Mutating a minibinder against a DUF4238 domain-containing protein

The target is a DUF4238 domain-containing protein from Alphaproteobacteria, or possibly one domain of it.

Target sequence: MAAQHQHYVPKLLLRGFLSGDPERALKEQVHVLDLEAGKSFPTSIDNIMGERRFNEFWVDDDVLATIEPWTSRIESHLAPIIERIRARKTLERTQEEIANLAFLMAFQFVRTKRMRLMPERIDAQLRRHVKRMGFDPAKVDGLMNLDEEGLKKEHIRHQVQNLEKYVEIMAEKEFFLMTPPDGRSFYISDHPVVLHNDEPRTVHTGHLGIGAAYIQIYLPLSSDVLLCAYDKAVLGQMMKASDEARNKEVAGYALSKLIAGEIFAAQMKQAIDAARDLDPVAAMIRAIRAGQPIAVGPEQVQCYNSLQAFVAHRFVIDPDDSFAVARDMIGERKSVGQDEQGAEPEDLAATHFSETGVSMPAKPIAAKHGSQARPAQ

The binder has 68 residues in three helices and starts as: MTIYDLFFEFLFYVITNFYEPNYDVIIVLLSYLSKKIKDPEDRERFEEALEELAEEFEEEFEEELRRR

The two are predicted to dock like this:
């Protein structure tokens, strides 16, 4: 029945999100929330996150072209890498590992149903604006006129022709892992690579591109391991802001002790250096460079899960069959409309990073305001 | 060349810089459509409406910022 079901989120990834019920997990079942219907259901990973003939199209009425052998080879190559990371919860950070993670993230980003439908979403936007301008869209020559087969052919062609360029962009990121607190799980959706940026967008540019300055990119590898790829400038800004704030506090305290005769100049330097060693941002960066995971708090899990629910085309998976964050968001998704939701989840971003005393560093970019990411080119 | 071909030329730029088409990409695509209009009077009216739309986009963005 589903023999030609072609996954755009591979079963390899879905196996990291099997049901918390052991009997269902043995059958490779997941709990799925249908965001359109507002209902959850269990199903086999064979039956979700794919469509018949997703990766094939007709060339000359008689010739069927497919990239399924290519995608299957990629998935077989990546499988042992993903399983090792899931089991060990560490990165080796070799050149080979980074290249494979960049490839995984880039490929997973562009292969999905959401990305397949982007031209249709832009065409709907253009028709809406043409009508708003006082013109009948049906009478404007040159509007997009793609049928389903045309969209499929172009999406498949784009992946094959451009994937290396996307991989090169991803390979420049700082890769690290996050783990959730006990009792919490990371979601996966039908568009599992999600983006966030603390810098504001402008009227002329977005800020949620994989090459955008200060971009944060996330791909869940399992319900308890999240792969992160940050623009390298993010960690640098966090360290600079933490150093500036800490230097002011520690220097003020140490100076008062020096003036009072309680320490000497050599002890003052030692006290300042010891305070920097306890800096949570510095500790996080040391852990990242050692390939160790960053334990995050409940609010960061909630923020990440809201990103998954916001960008999803239709389906979200939660091993716990709870979906608390996603259920809260169902009304908001419908009111925004899918053709307008891709740029910024502004209503959903209010609770991440900036409001928590998380194991993550202090306020993102707190020492600066008004900073604006510029377009890559 | 069609608007379709033009959009796919932008697609790499969109994905790498802002994920979804922003207002500027919309304006460029609509500007391309104006060049397909054969009647010069209709073309001029379309181009004038497009300039008004660009001003409306800036106002809508400023209103979004105030709501935050």
């Amino acid at each position: 029945m589903a023999a030609q079901h072609q996954h755009y989120v591979p079963k390899l990834l879905l196996r990291g999100f099997l049901s918390g019920d052991p009997e269902r997990a043995l059958k490779e079942q997941v709990h799925v929330l249908d965001l359109e219907a507002g209902k959850s259901f269990p199903t086999s990973i064979d039956n979700i996150m794919g469509e018949r003939r997703f990766n094939e199209f007709w060339v000359d009425d008689d010739v069927l072209a497919t990239i399924e052998p290519w995608t299957s080879r990629i998935e077989s190559h990546l499988a042992p890498i993903i399983e090792r990371i899931r089991a060990r919860k560490t990165l080796e950070r070799t050149q080979e590992e980074i290249a494979n993670l960049a490839f995984l993230m880039a490929f997973q980003f562009v292969r999905t149903k959401r990305m397949r439908l982007m031209p249709e979403r832009i065409d709907a936007q253009l028709r809406r604006h043409v009508k708003r301008m006082g013109f009948d869209p049906a009478k404007v020559d040159g509007l997009m006129n793609l049928d389903e087969e045309g969209l499929k052919k172009e999406h498949i062609r784009h992946q094959v022709q451009n994937l290396e360029k996307y991989v090169e962009i991803m390979a420049e990121k700082e890769f690290f892992l996050m783990t959730p607190p006990d009792g919490r799980s990371f979601y996966i959706s039908d568009h599992p690579v999600v983006l966030h940026n603390d810098e504001p967008r402008t009227v002329h540019t977005g800020h949620l591109g994989i090459g955008a300055a200060y971009i944060q990119i996330y791909l869940p590898l399992s319900s308890d391991v999240l792969l992160c790829a940050y623009d390298k400038a993010v960690l640098g800004q966090m360290m600079k802001a933490s150093d500036e704030a800490r230097n002011k506090e520690v220097a003020g305290y140490a100076l008062s002790k020096l003036i009072a005769g309680e320490i000497f100049a050599a002890q003052m330097k030692q006290a300042i250096d010891a305070a920097r060693d306890l800096d949570p941002v510095a500790a996080m960066i040391r852990a990242i460079r050692a390939g160790q995971p960053i334990a995050v708090g409940p609010e960061q899990v909630q923020c990440y899960n809201s990103l998954q629910a916001f960008v999803a085309h239709r389906f979200v998976i939660d091993p716990d069959d709870s979906f608390a964050v996603a259920r809260d968001m169902i009304g908001e998704r419908k009111s925004v409309g899918q053709d307008e939701q891709g740029a910024e989840p502004e209503d959903l971003a209010a609770t991440h990073f900036s409001e928590t005393g998380v194991s993550m560093p202090a306020k993102p970019i707190a020492a600066k305001h008004g900073s604006q990411a510029r377009p890559a080119q | 060349m069609t608007i379709y071909d033009l959009f796919f030329e932008f697609l790499f730029y969109v994905i790498t810089n802002f994920y979804e088409p922003n207002y500027d990409v919309i304006i460029v695509l609509l500007s391309y459509l104006s060049k397909k209009i054969k009647d010069p009077e209709d073309r001029e009216r379309f181009e004038e409406a497009l300039e008004e739309l660009a001003e409306e986009f800036e106002e809508e963005f400023e209103e979004e910022l105030r709501r935050r």

The site combines helices and loops. Target helices present a largely hydrophobic surface, including F109, M115, M118, P119, I122, L126 and M133, with charged residues such as R114 and R132 alongside. One target loop contributes F135 and V140 to M144, and another contributes R201 to A212. All structures here are models, and whether a mutation strengthens binding, weakens it or leaves it alone is computed, not measured.

1. I26M and F46L alter the starting design, the first parent. Binder I26, in helix 2, rests on target Q125 and L126; F46, in helix 3, rests on target M133 and F135. The pair is predicted to be strongly deleterious. No reliable pose emerges, so contacts cannot explain the loss or assign it to either mutation.

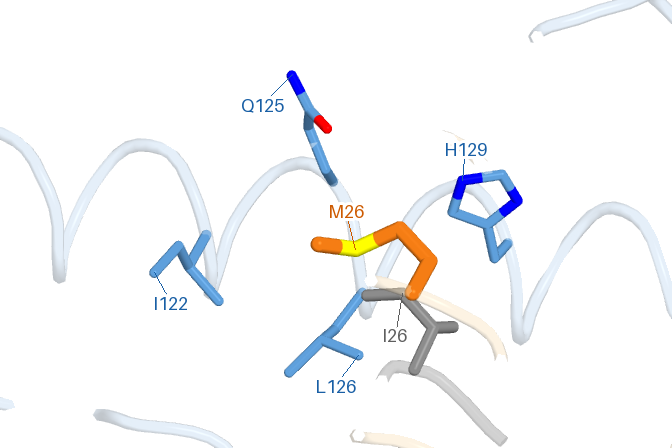
I26M near target I122, Q125, L126 and H129, with the old side chain gray, the new one orange and target residues blue. These views use one predicted model apiece and draw its polar contacts as dashes; some don't hold up in repeat predictions, and the text doesn't count them.

2. Y4F, Y19K, I26F and K36I come together. Binder loop residue Y19 lies against target F109, R114, L195 and L208 and hydrogen-bonds to R114 and H191. Y4 touches target L146, I26 touches Q125 and L126, and K36 touches D141. The set is predicted to be deleterious. F4, F26 and I36 all widen their contacts, but K19 reaches only target H207, and binder E20 loses its salt bridges to R114 and R121. Removing a ring from a largely hydrophobic pocket probably outweighs the gains.

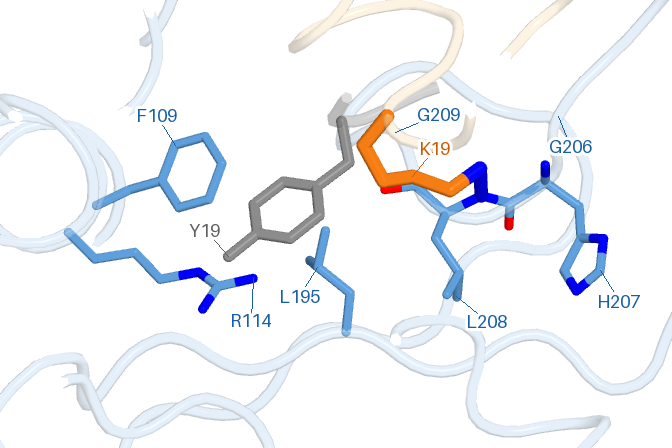
Y19K with target F109, R114, L195, H207 and L208.

3. This step makes I3V and Y4I in helix 1, and D24N and K36L in helix 2. I3 touches target L126, G142 and M144, Y4 touches L146, D24 hydrogen-bonds to H204, and K36 meets D141. Predicted to be beneficial, the combination becomes the parent. V3 keeps L126 and forms a backbone hydrogen bond with G142, while I4 adds target P119; N24 and L36 only graze the target. Smaller branched side chains may seat the start of helix 1 better, though no mutation is tested alone.

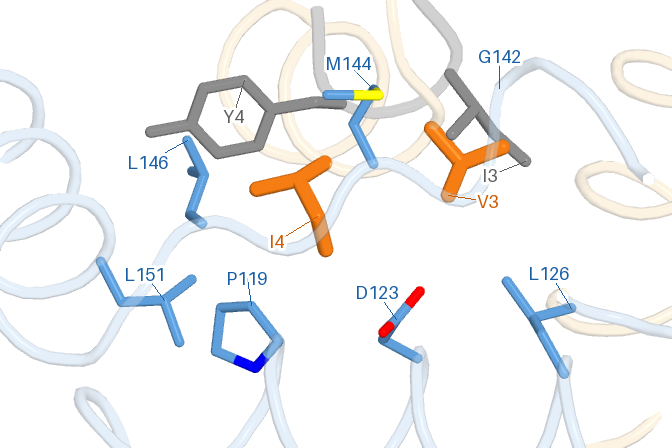
Y4I and I3V with target P119, L126, G142, M144 and L146.

4. P21L and N22P move a proline along the binder loop, where neither residue holds a steady target contact in the parent. The move is predicted to be deleterious. L21 reaches target I122 and Q125, and P22 reaches T205 and G206, but the pose shifts, taking binder F7 off M118 and I26 off L126. Proline restricts the backbone, so relocating it may disturb the flanking helices.

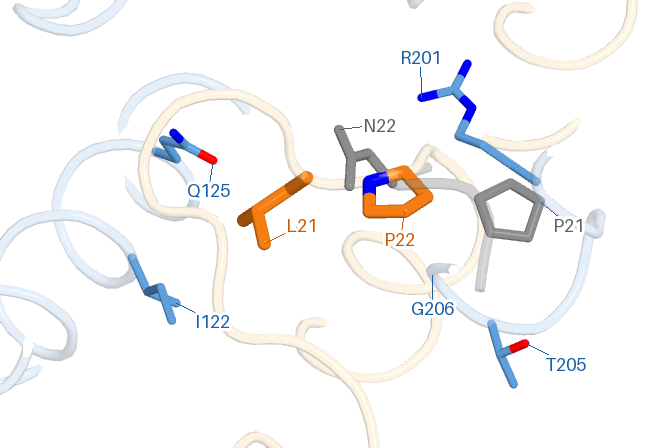
P21L and N22P near target I122, Q125, T205 and G206, with the parent overlaid on the new pose.

5. The mutations are F8N, E20Y, F46Y and E60F. F8 sits among target P119, E154, H155 and H158, and F46 against V130, M133 and F135. E60 grazes target R132, and E20 has no steady partner. Together they are predicted to be deleterious. In a shifted pose, Y20 finds target R114, L208 and F310, and F60 finds P345, E346 and A349. However, N8 makes only a hydrogen bond to H158, and Y46 loses V130. The new aromatic contacts apparently do not repay the lost packing.

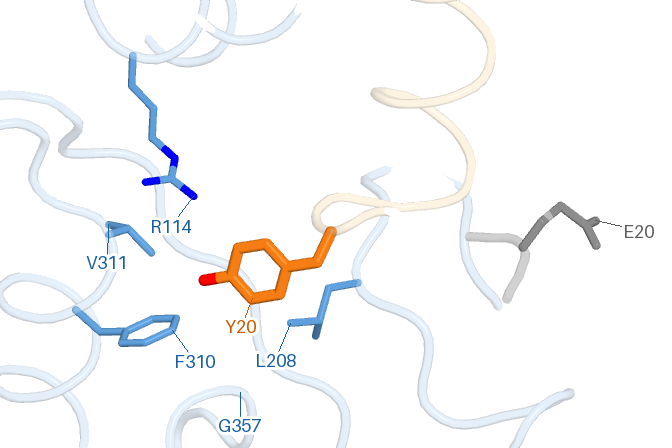
E20Y near target R114, L208 and F310, with the parent overlaid on the new pose.

6. N17D changes a helix 1 residue that brushes target G209 and A212; L29I changes a helix 2 residue resting on target L126. The result is predicted to be neutral, and the parent stays. I29 keeps L126, and D17 lightly touches target R201 and L208. As the pose shifts, binder D5 gains a salt bridge to R157 while Y19 leaves L208, so gains and losses may cancel.

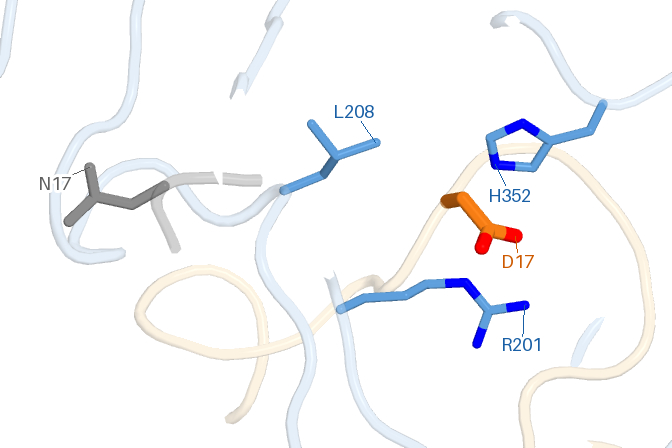
N17D near target R201, L208 and H352, with the parent overlaid on the new pose.

7. F46L and F61M replace rings in helix 3. F46 covers target V130, M133 and F135, and F61 covers R201, T202 and V203. This step is predicted to be deleterious. The pose shifts, with L46 keeping only F135 and M61 only V203. Leucine may be too small to span the surface that F46 covers.

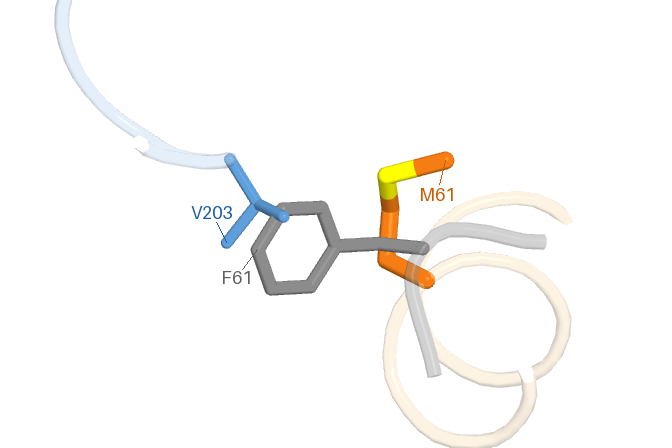
F61M beside target V203, with the parent overlaid on the new pose.

8. E9D accompanies F61T. E9, in helix 1, has no lasting target contact, while F61 lies along target R201 to V203. The predicted effect is neutral, and neither mutation is kept. D9 remains free and T61 touches only V203, but binder E62 and L65 now meet V203 and R201, perhaps compensating. The ring at 61 seems dispensable, which points to F46L as the likelier cause in step 7.

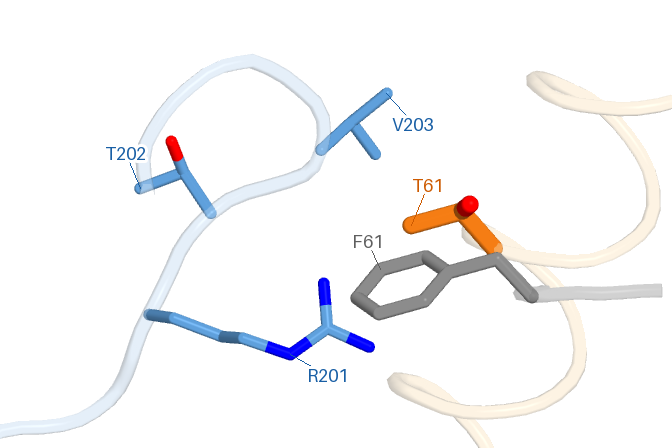
F61T with target R201, T202 and V203.

9. F12S, T16N, Y19D and N22P span helix 1 and the loop. F12 brushes target H158 and Y166, and T16 brushes Y166, G209 and I210. In this parent Y19 rests only on target L208, and N22 has no steady partner. The set is predicted to be neutral and is not carried forward. The binder repositions: D19 forms salt bridges with target R114 and R121, the S12 backbone bonds to I210 and G211, N16 skims the same loop, and P22 meets T205. These polar contacts plausibly offset those lost at binder V3, I4 and F7.

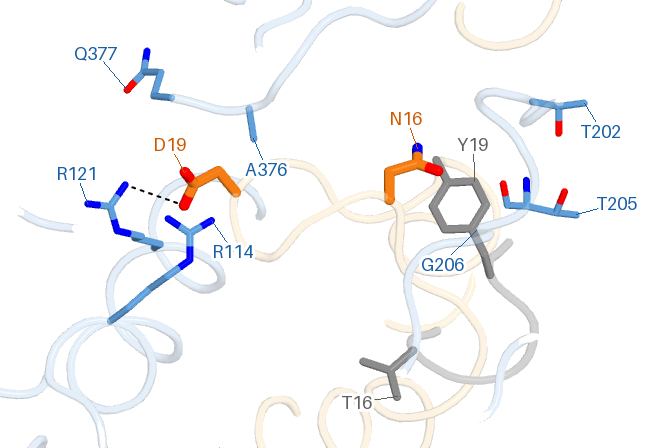
Y19D and T16N near target R114, R121, T202 and T205, with the parent overlaid on the new pose.

10. V25L and L30N in helix 2 join F57Y and F61W in helix 3. V25 grazes target I122, L30 touches L126 and M133, F57 touches H129, and F61 touches R201 to V203. A strongly deleterious effect is predicted. The variant has no dependable pose to inspect. Burying polar asparagine at position 30 could harm the interface or the binder's fold, but that is conjecture.

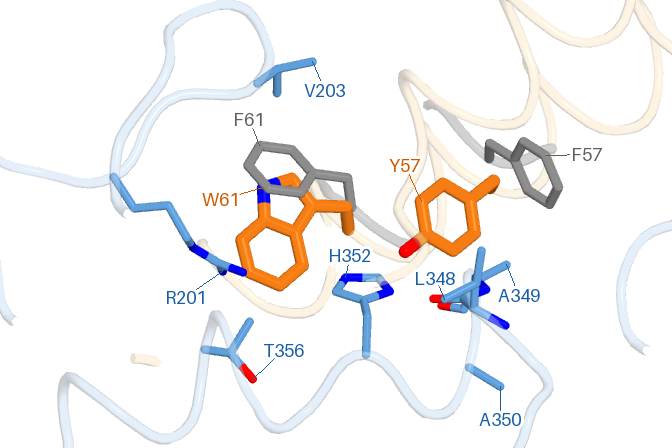
F61W and F57Y near target R201, V203 and H352, with the variant overlaid on the parent's pose.

11. F8Y and V14Y place tyrosines in helix 1. F8 contacts target P119, E154, H155 and H158, whereas V14 makes no steady contact. The pair is predicted to be beneficial and becomes the parent. Y8 keeps P119 and E154, and Y14 reaches target M118. Binder T16 settles on Y166, and the E20 backbone hydrogen-bonds to target H207 and L208. Aromatic rings pack well against methionine, so Y14 may help, although the mutations are not tested separately.

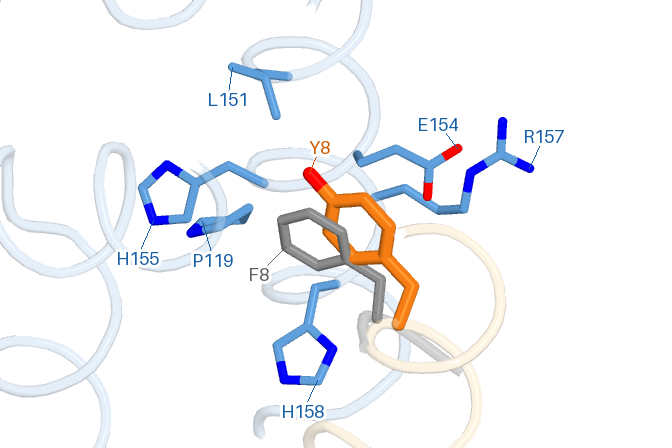
F8Y with target P119, E154, H155 and H158.

12. Y13A is paired with N22P. Y13 has no steady target partner, while N22 now hydrogen-bonds to target Q125. These mutations are predicted to be deleterious. A13 also lacks a partner, and P22 lies on target T205 instead of Q125. The E20 backbone bonds and the T16 contact with Y166 disappear, suggesting that proline pulls this parent's loop out of register.

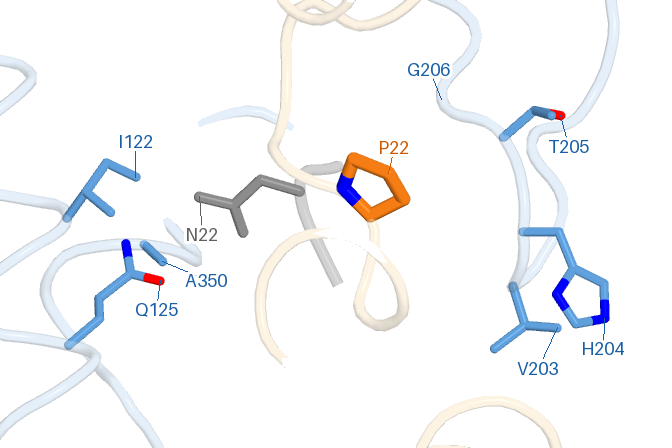
N22P with target Q125, H204, T205 and G206.

13. This step combines E20H, P21V, L53F and E58M. Besides its backbone bonds, E20 has a salt bridge to target R114. P21 touches target R201 and G206, L53 touches H129, R132 and M133, and E58 touches V203. The predicted effect is deleterious. F53 and M58 keep the same partners, but V21 only grazes R201, and H20 lies against target L208, E344 and D347 without the salt bridge or backbone bonds. The loop mutations therefore look the likelier cause.

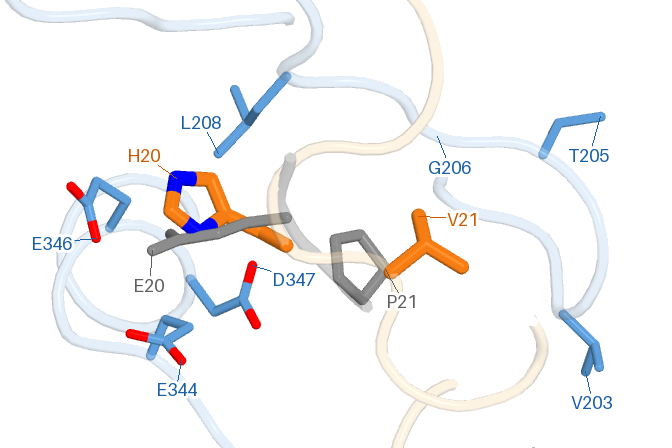
E20H and P21V with target G206, L208, E344 and D347.

14. F18P, Y19D, E20N and Y23N cluster around the binder loop. F18 touches target T205 and Y23 touches V203. Y19 sits among target F109, M115, M118, L195 and L208, and E20 holds R114, H207 and L208. The set is predicted to be deleterious. The pose shifts, P18 meets target A212, D19 has no steady partner, and N20 and N23 only skim the target loop. Unlike in step 9, Y19D here removes a well-packed ring, which may explain the difference.

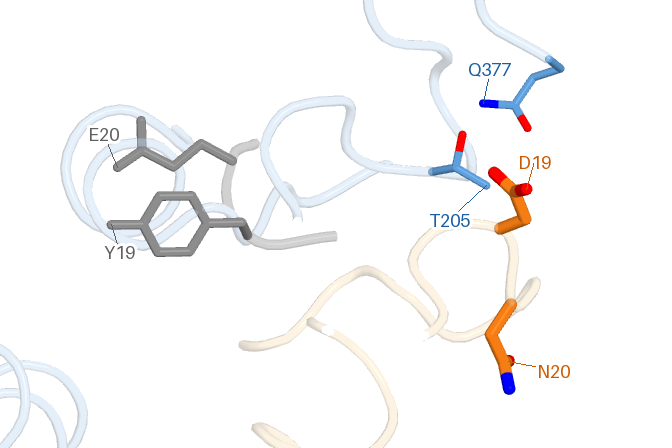
Y19D and E20N near target T205 and Q377, with the parent overlaid on the new pose.

15. Y19F comes with L36I, E64D and R68L. Y19 occupies its pocket, L36 touches target D141, E64 forms a salt bridge with target R201, and R68 sits near that same positive charge. This combination is predicted to be deleterious. F19 keeps the pocket except L208, I36 keeps D141, and neither D64 nor L68 holds the target. The E20 backbone bonds also vanish. The missing hydroxyl may unsettle the loop, and aspartate may be too short to reach R201.

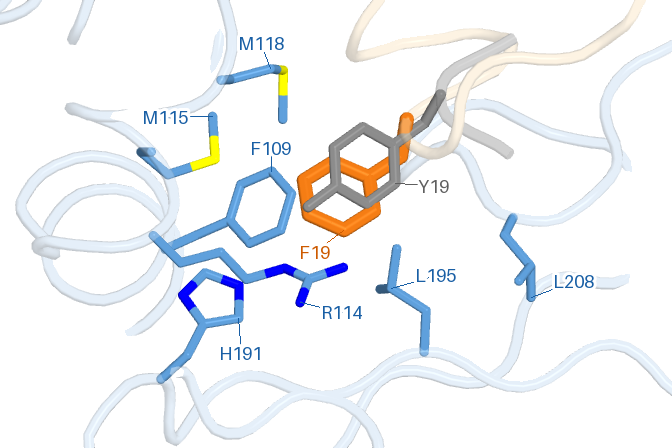
Y19F with target F109, M115, M118, L195 and L208.

16. P21S and I26T introduce small polar side chains. P21 lies against target R201 and G206, and I26 against Q125 and L126. The pair is predicted to be deleterious. S21 only brushes G206, T26 moves to target H129, binder V3 leaves L126, and the E20 backbone bonds are lost. A looser loop and thinner hydrophobic cover over L126 are plausible causes.

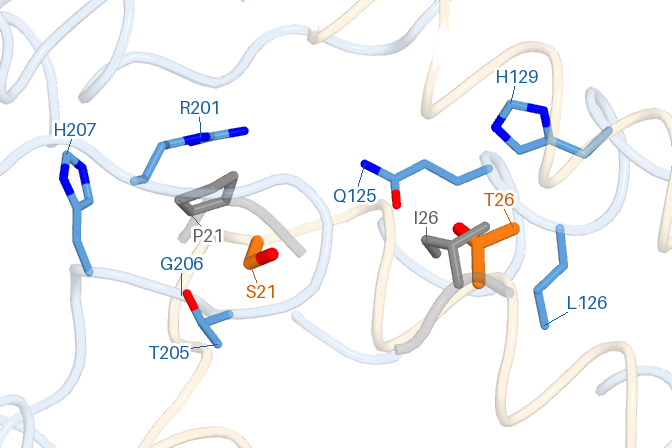
P21S and I26T with target Q125, L126, H129, R201 and G206.

The best design by prediction comes from step 11 and carries I3V, Y4I, F8Y, V14Y, D24N and K36L.

Final sequence: MTVIDLFYEFLFYYITNFYEPNYNVIIVLLSYLSKLIKDPEDRERFEEALEELAEEFEEEFEEELRRR

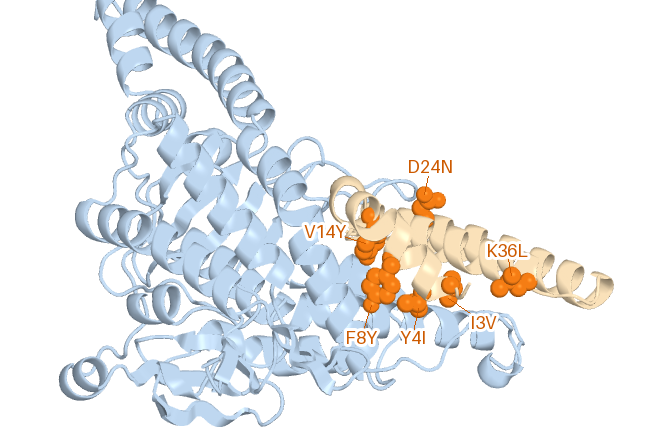
The final complex, with the target pale blue, the binder pale orange and side chains that differ from the start as orange spheres.

The predictions favor broad hydrophobic coverage of the target helices. In binder helix 1, that means compact branched residues at 3 and 4, aromatics at 7, 8 and 14 around target M118 and P119, and I15 against F109 and M115. Binder I26 and L30 supply aliphatic cover for target L126, and F46 spans V130, M133 and F135. Because mutations come in groups, these preferences are inferences.

In the binder loop, the models favor Y19 in the pocket around target F109 and L195, E20 paired with R114, and proline at 21. The E20 backbone bonds to target H207 and L208 are missing from every variant of the best design, and each is predicted to bind less well. A long acidic side chain at binder position 64 appears to suit target R201, while positions 9, 17, 29 and 61 tolerate some change.

The predictions argue against replacing binder I26 or F46, putting small polar residues on the hydrophobic face at 8 or 30, and reshaping the loop once it is seated. Extra contacts at the edge of the site do not appear to repay losses at its centre.